Client: The target is a DUF4309 domain-containing protein.

Target sequence: MKFIKFFLIGYMVSILAGCGQGDSIVMNIEELERPSSVVSAATPSFLSFTWIEKGFNGVFAPSDQAIGKSQAEVVAQLGEPNEKGSYEGGHFYAYDRTTYIFSKKDDLLEAITMDISDYKVSADEMKRALGTPDRSEIDELSGYWTYHYELDDYTLYFEAQDEGSSLEFVWFMKNK

Starting minibinder: MSLLSLDDFDKEEVLEGLREYQKELKEPSKTAFIIFRIILIKEGDDEDLTPEELAEFFQRVAKMMEELLEEEEQ

The predicted pose of the binder on its target:
């Protein structure tokens, strides 16, 4: 790759929205008249404290897969992946929204990532379900705003385009 | 321009290029995007990379992605 090329790609596409639009949604009146949607018939929320509880045990709640499983164990539980391959000796299995990454060192599951953008989860919803993140900061390399939950030997880590934007990806991995 | 090889790689310019490349990867291949992301997470967190080292790292990873995209077209 030529050295100059990524300088040319490095355009600052600054979509500076100097004008923050105040929220125009007023929902108090309608919600007062229809509080019954709060009861147990409600659709379970995508995030719940179960993610934290299972995460402390190395388990990714959405698929119930545990860090440290073999490729064969993952296939036995989830079936054949939609796509699989390798990079630098490590293997990956890609399913619809979720990708399982196996260590090149011991070929055991070391990281899981899921595209969660379709769930439209806000940072406030995440904090209500999981608690206050241990760390919130921009990731300098990716440019994502990140929210980290430190779960002993594991990290549960969410990405958004900006602080306050809806979440796009979640990562679950063993700490180094 | 004398190709800017002189003064300094502005680290911020390298980061901006890397982030833009990351965004552009997603459209042709979500898998390439994910692989790019995991390489950055596992290997790109060196606290003391100079701008030149960051640029070299980016070039190596970008080359891997181009090979991956080429294989997917087959």
């Amino acid at each position: 790759m030529k050295f100059i090329k990524f300088f040319l790609i490095g355009y600052m596409v600054s979509i500076l929205a100097g004008c923050g639009q105040g929220d125009s949604i007023v929902m108090n009146i309608e919600e007062l008249e229809r509080p019954s949607s709060v009861v147990s018939a409600a659709t379970p929320s995508f995030l719940s404290f179960t993610w934290i509880e299972k995460g402390f045990n190395g388990v990714f709640a959405p698929s119930d897969q545990a860090i440290g499983k073999s490729q064969a164990e993952v296939v036995a539980q989830l079936g054949e992946p939609n796509e699989k391959g390798s990079y630098e000796g490590g293997h990956f299995y890609a399913y619809d929204r979720t990708t399982y990454i196996f260590s090149k060192k011991d070929d055991l599951l070391e990281a899981i990532t899921m595209d969660i953008s379709d769930y439209k989860v806000s940072a406030d919803e995440m904090k209500r379900a999981l608690g206050t993140p241990d760390r919130s900061e921009i990731d300098e390399l990716s440019g994502y705003w990140t929210y980290h939950y430190e779960l002993d030997d594991y990290t549960l880590y969410f990405e958004a385009q900006d602080e306050g934007s809806s979440l796009e990806f979640v990562w679950f991995m063993k700490n180094k | 321009m004398s190709l800017l090889s002189l003064d300094d790689f502005d680290k911020e310019e390298v980061l901006e290029g890397l982030r833009e490349y990351q965004k552009e990867l997603k459209e042709p291949s979500k898998t390439a995007f994910i692989i790019f992301r995991i390489i950055l997470i596992k290997e790109g967190d060196d606290e003391d990379l100079t701008p030149e080292e960051l640029a070299e790292f980016f070039q190596r990873v970008a080359k891997m992605m181009e090979e991956l995209l080429e294989e997917e077209e087959q």

Consultant: All structures and binding outcomes here are computed predictions, not measurements.

Client: The first variant carries the binder mutations F33→N, F58→L and Q59→H. Only F33 has a steady target contact, with F169. What happens?

Consultant: A large loss is predicted, with no reliable binding pose. Replacing a hydrophobic ring with a small amide may cost packing, though the other mutations could contribute.

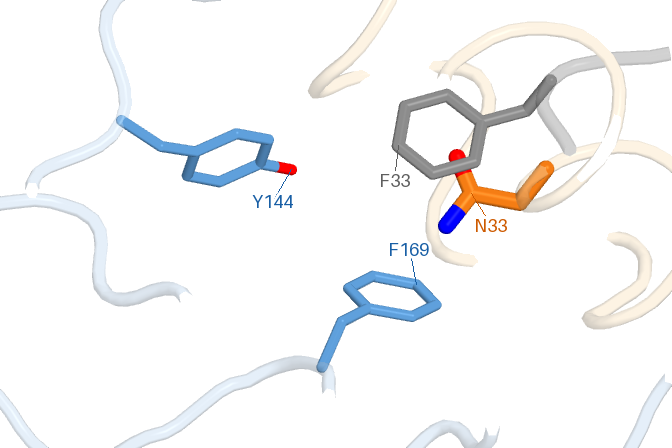
F33→N, overlaid on the earlier pose, near Y144 and F169, with the old side chain gray, the new one orange and target residues blue. Throughout, dashed lines are the polar contacts of just the one model drawn; the text follows the consensus of the predictions, so the two can differ.

Client: What about E13→N, Y21→R, K42→R and D45→K? K42 forms a salt bridge with target E110, E13 and D45 graze target F7 and L141, and Y21 has no steady partner.

Consultant: They are predicted to be severely damaging, and no credible complex emerges. The old contacts offer little explanation, since arginine keeps the charge at 42.

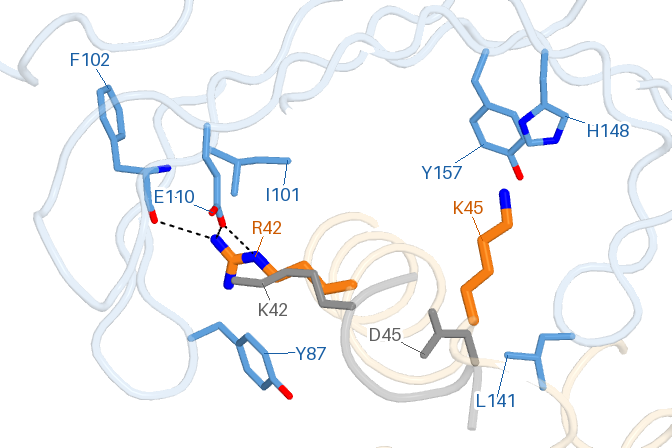
K42→R and D45→K, with target residues including E110 and L141.

Client: And Q22→V, K42→Q, Q59→R and E72→K? Q22 hydrogen-bonds to the backbone of target S142, K42 pairs with target E110, E72 lies near the like-charged target E83, and Q59 is free.

Consultant: Expect sharply reduced affinity. The pose is uncertain, but valine cannot make that hydrogen bond, nor glutamine that salt bridge, so either may matter.

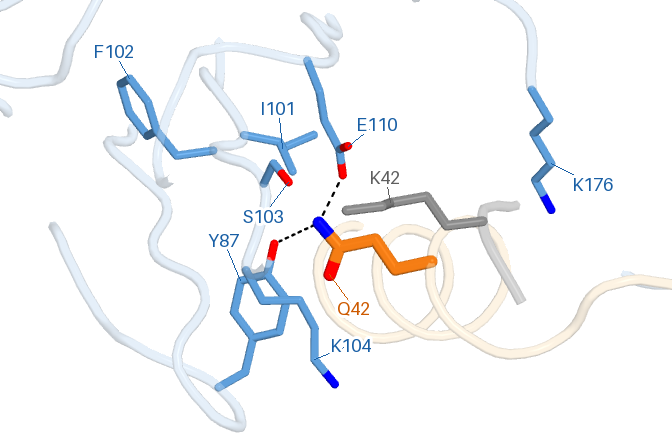
K42→Q, with target residues including K104, E110 and K176.

Client: Next are I38→F and K42→R, in the binder's second helix. I38 rests against target Y87, I101 and W171, and K42 pairs with E110.

Consultant: This is a predicted gain, and it becomes the best design so far. In a shifted pose, F38 keeps those partners and adds target E110 and A111. R42 retains the salt bridge, touches target M173 and hydrogen-bonds with K174 and K176. Both larger side chains probably fill the site better, but their shares cannot be separated.

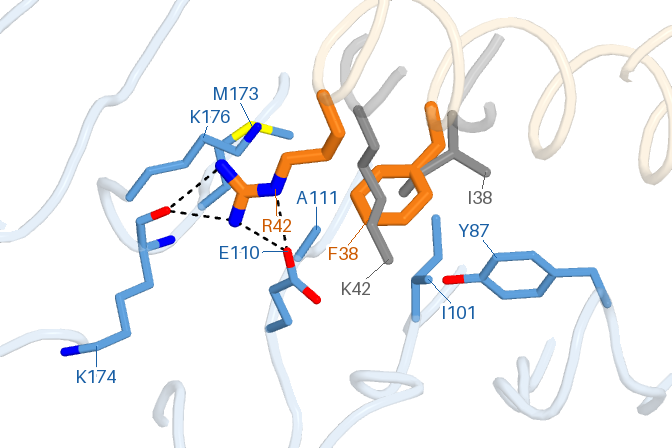
I38→F and K42→R, with target residues including Y87, I101, E110 and K174.

Client: Building on that, how do L3→I, T31→V, I41→R and E72→K fare? L3 is free, T31 hydrogen-bonds to target E83, E72 sits near E83, and I41 touches target Y157, W171 and M173.

Consultant: They are predicted to be tolerated, without gain, and are not kept. R41 and K72 form salt bridges with target E159 and E83, while V31 keeps its packing but loses the hydrogen bond. These effects may cancel, or each may be small.

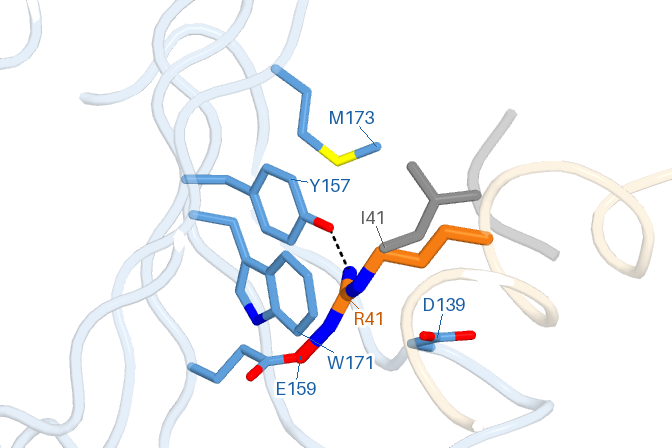
I41→R, with target residues including Y157, E159 and W171.

Client: What of F38→I and L40→K? F38 sits among target Y87, I101, E110, A111 and W171, and L40 touches target L141.

Consultant: The predicted loss is large, with no dependable pose. Isoleucine at 38 still allowed a modelled complex in the starting design, so the charge placed beside L141 may add to the cost of removing the ring.

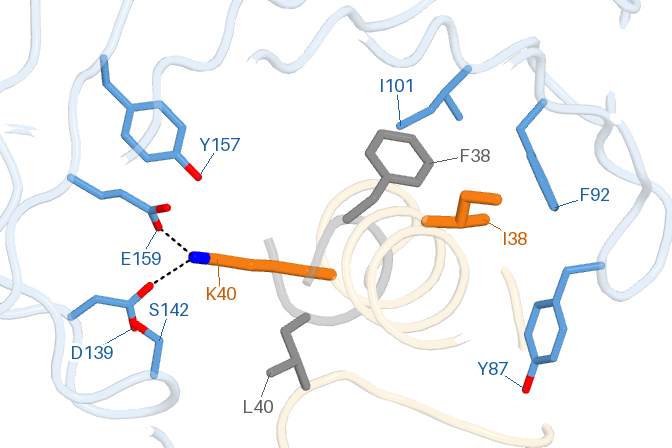
F38→I and L40→K, with target residues including Y87, I101 and D139.

Client: Consider L3→F, Q22→N and R37→D. L3 is free, Q22 hydrogen-bonds to the backbone of target L141, and R37 pairs with target E159 beside W171.

Consultant: These are expected to reduce affinity greatly. D37 hydrogen-bonds to W171 but faces E159 with the same charge, and the shorter N22 loses its backbone bond. Repulsion and lost reach are both plausible causes.

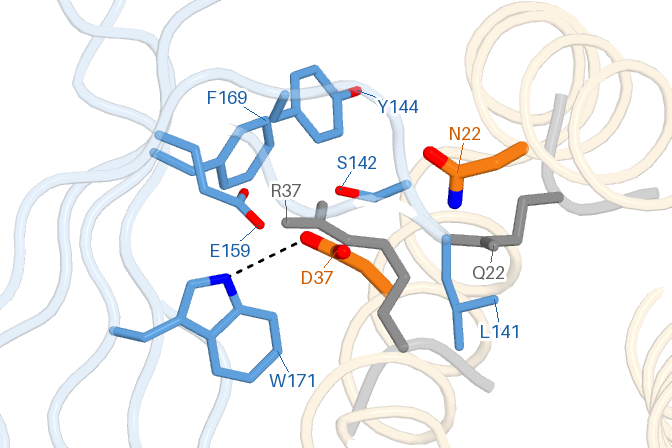
R37→D and Q22→N, with target residues including L141, E159 and W171.

Client: How about L18→M, I34→E and R42→L? L18 touches target L141, I34 touches target T99 and T113, and R42 engages target E110, M173, K174 and K176.

Consultant: The combination is predicted to be very damaging, leaving no trustworthy pose. Likely reasons are a charge forced into a packed position at 34 and leucine's inability to make arginine's polar bonds.

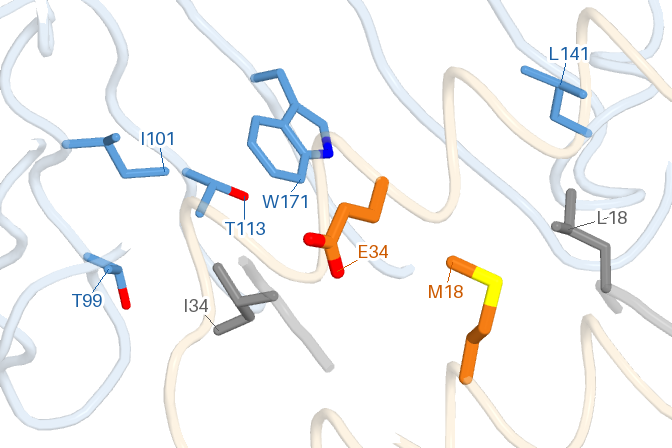
I34→E and L18→M, overlaid on the earlier pose, with target residues including T99, T113 and L141.

Client: And I39→M, L40→E, E43→G and D45→T? I39 touches target Y87, L40 and more faintly D45 meet target L141, and E43 pairs with target K104, though close to E88.

Consultant: A heavy loss is predicted. The binder shifts, and although M39 and E40 keep their neighbours, G43 has no salt bridge. Glycine may also weaken the helix, and glutamate probably suits L141 poorly.

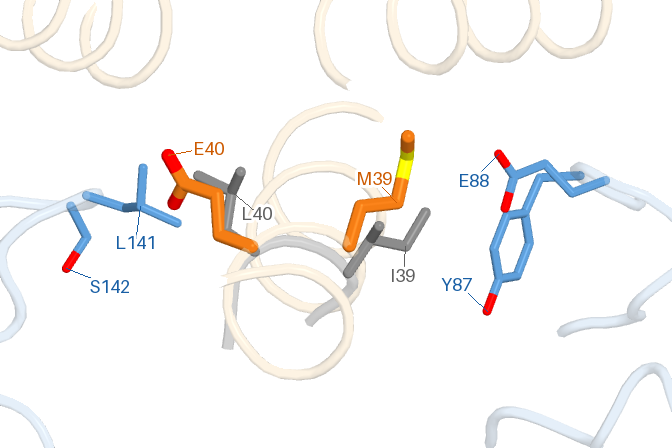
L40→E and I39→M, with the old binder overlaid on the new pose, near target Y87, E88, L141 and S142.

Client: Then come L4→Y, L15→I, I41→W and G44→W. L4 is free, L15 touches target E140 and L141, I41 meets target Y157, W171 and M173, and G44 skims L141.

Consultant: They are expected to reduce affinity. W44 reaches L141, but W41 trades Y157 and W171 for target K176, and binder R42 loses its hold on target M173 and K174. The bulky rings may push the helix out of position.

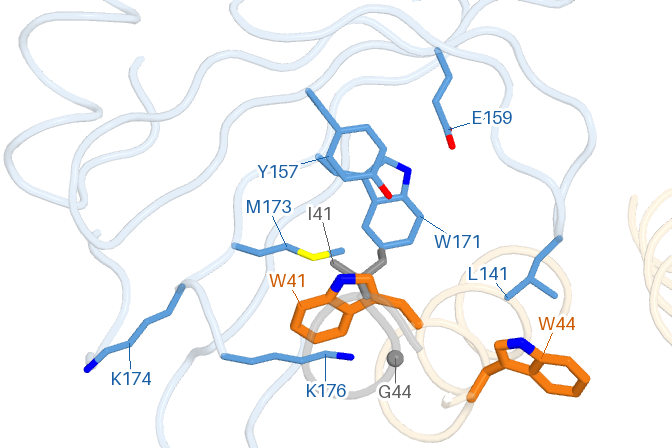
I41→W and G44→W, with target residues including L141, M173 and K176.

Client: What about R19→Y, L40→R, I41→Y and E43→F? R19 binds target E140 by charge and through its backbone, L40 touches target L141, I41 meets target Y157, W171 and M173, and E43 pairs with target K104.

Consultant: This variant is predicted to be highly damaging and has no convincing pose. It removes salt bridges and again puts a charge at 40 and a ring at 41, any of which could be responsible.

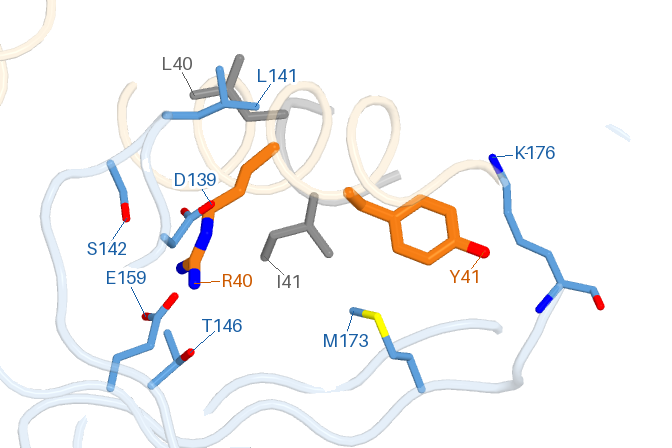
I41→Y and L40→R, overlaid on the earlier pose, with target residues including L141, E159 and M173.

Client: Next, L15→I, I34→F, R37→K and I41→R. On the target, L15 touches E140 and L141, I34 touches T99 and T113, R37 pairs with E159, and I41 meets Y157, W171 and M173.

Consultant: The set is predicted to be advantageous and is now the best design so far. With a shift in pose, F34 leaves T99 and reaches target F169 and W171. K37 keeps the salt bridge, while I15 and R41 each lose a neighbour. The added aromatic packing is a plausible cause, though no variant isolates it.

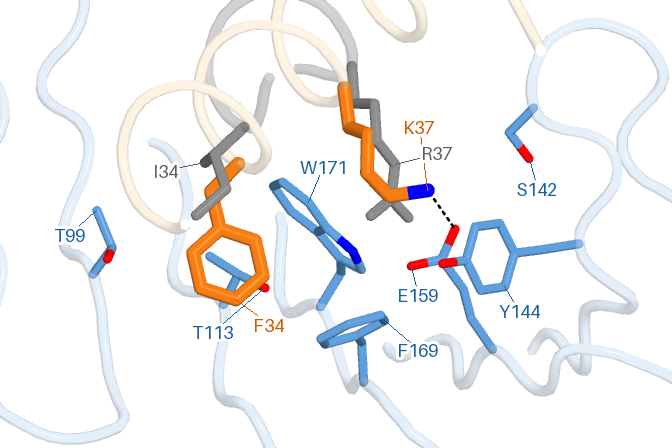
I34→F and R37→K, with target residues including T113, E159, F169 and W171.

Client: From there, what do F33→V and K37→I do? F33 lies against target Y144 and F169, and K37 pairs with target E159.

Consultant: They bring a large predicted loss, and the binder finds no reliable placement. As in earlier variants, removing the ring at 33 or the positive charge at 37 accompanies a loss, suggesting that one or both matter.

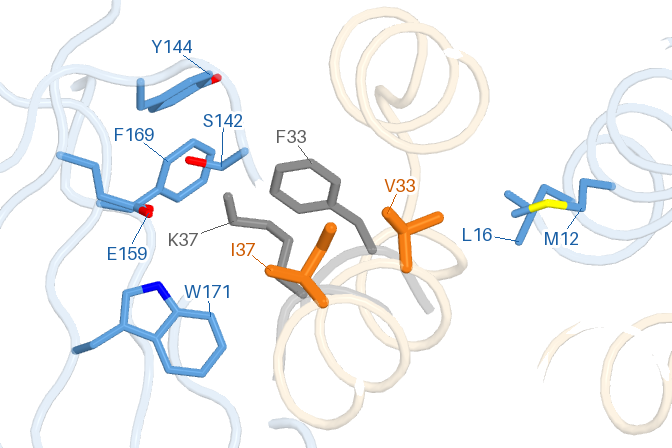
K37→I and F33→V, with target residues including Y144, E159 and F169.

Client: And T31→V, I39→L, R42→L and M64→E? On the target, T31 hydrogen-bonds to E83, I39 touches Y87, R42 engages E110, M173 and K174, and M64 meets Y87 and E88.

Consultant: Affinity is expected to fall steeply. The pose moves, L42 only brushes E110, and E64 loses Y87 while hydrogen-bonding to the backbone of E88. Since T31→V appeared in a tolerated variant, losing the arginine is a likelier cause.

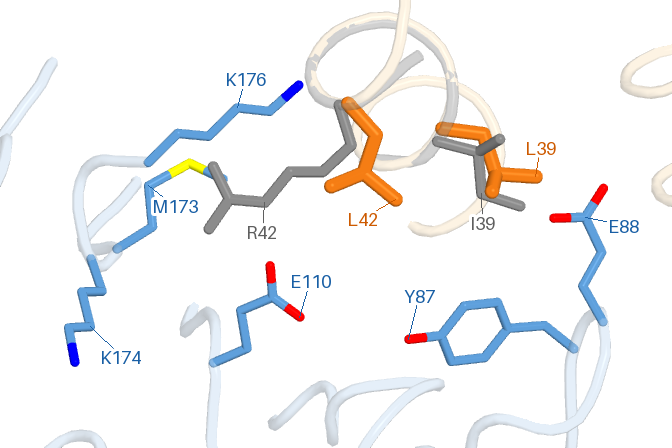
R42→L and I39→L, with target residues including Y87, E110 and K174.

Client: How do K23→Q, R42→M, F58→L and E66→D fare? Only R42 has steady target partners: E110, M173 and K174.

Consultant: The prediction is again strongly damaging. In a shifted pose, M42 contacts target K176 instead of those partners. Length without charge seems insufficient at 42, although F58→L also appeared in an earlier loss.

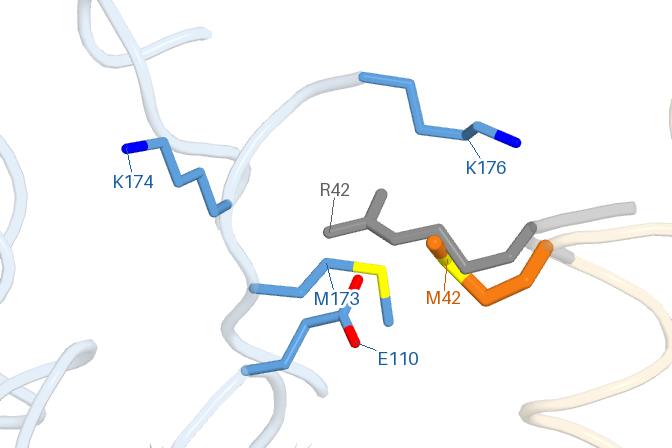
R42→M, with target E110, M173, K174 and K176.

Client: What about L18→I, P28→R and P51→A? L18 now only grazes target L141, and neither proline has a steady contact.

Consultant: These are expected to enhance affinity, giving a new best design so far. Binder I18 and L54 both settle against L141, and binder Q22 switches its hydrogen bond to the backbone of target S142. R28 and A51 make no steady contacts, but replacing prolines may stabilize their helices.

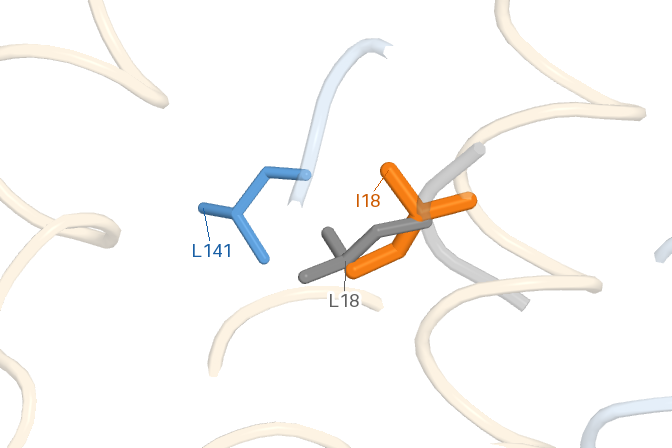
L18→I beside target L141.

Client: Then E13→D, K26→V, I35→W and E43→D? E13 is free, K26 and E43 pair with target E168 and K104, and I35 sits against target Y87, F92 and I101.

Consultant: A major loss is predicted. Both salt bridges disappear. W35 adds target G90 and H91, but the pose shifts and binder F38 loses target Y87 and M173, so tryptophan may be too large here.

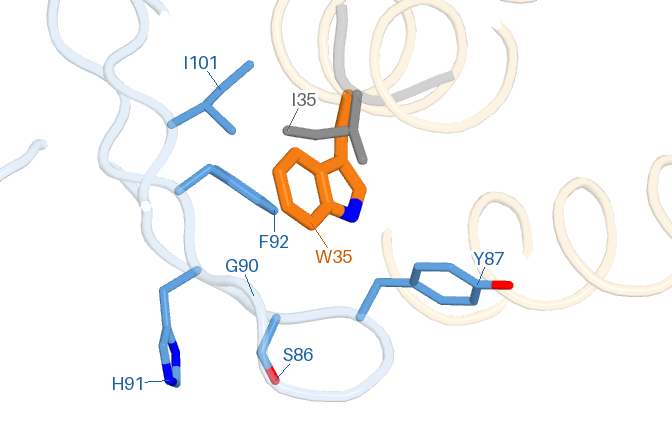
I35→W, with target residues including Y87, G90, F92 and I101.

Client: And D48→K with E72→K? D48 is a free loop residue, and E72 touches the like-charged target E83.

Consultant: They are predicted to be neutral and are not kept. K72 forms a salt bridge with E83, as before, again without a gain, perhaps because an exposed ion pair adds little.

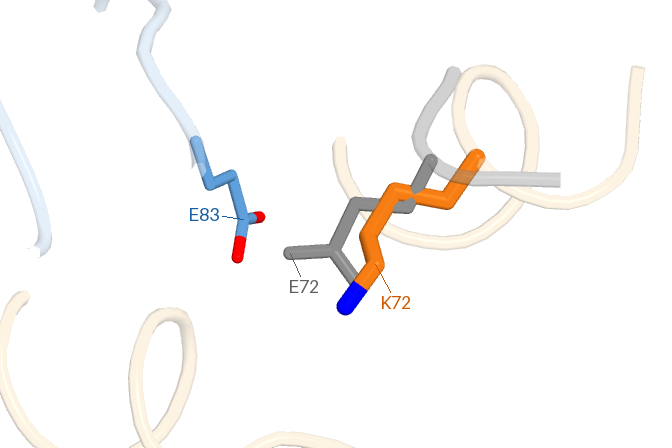
E72→K beside target E83.

Client: Which design is best overall?

Consultant: The one combining L15→I, L18→I, P28→R, I34→F, R37→K, I38→F, I41→R, K42→R and P51→A. It has a confidently modelled interface and a large predicted gain over the start.

Final sequence: MSLLSLDDFDKEEVIEGIREYQKELKERSKTAFFIFKFILRREGDDEDLTAEELAEFFQRVAKMMEELLEEEEQ

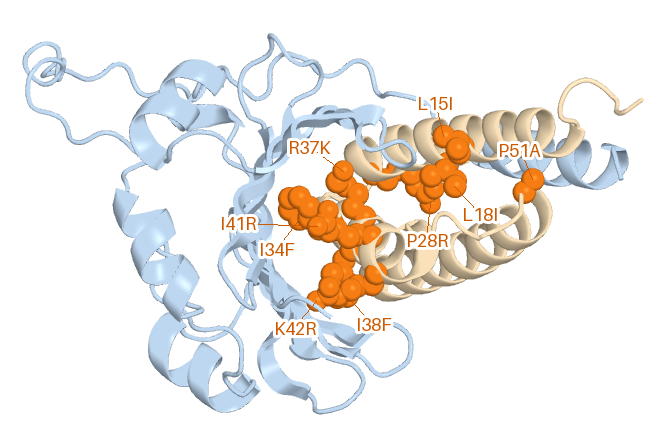
The final complex, with the target pale blue, the binder pale orange and side chains that differ from the start as orange spheres.

Client: What does this target want from a binder?

Consultant: The predictions favor a second helix that lays hydrophobic side chains across the target's strands: phenylalanines at binder positions 33, 34 and 38, and isoleucine at 35, against target Y87, F92, I101, F169 and W171. They also favor positive residues at binder 37 and 42, facing target E159 and E110, with arginine at 42 also reaching the backbone of K174. Binder I15, I18, L40 and L54 surround target L141, while binder R19 and Q22 hydrogen-bond to that loop's backbone.

Most mutations came in groups, so the warnings are inferences. The predictions disfavor losing the positive charge at binder 37 or 42, the ring at 33 or the glutamate at 43, adding charge at 34 or 40, and placing bulky rings at 35 or 41.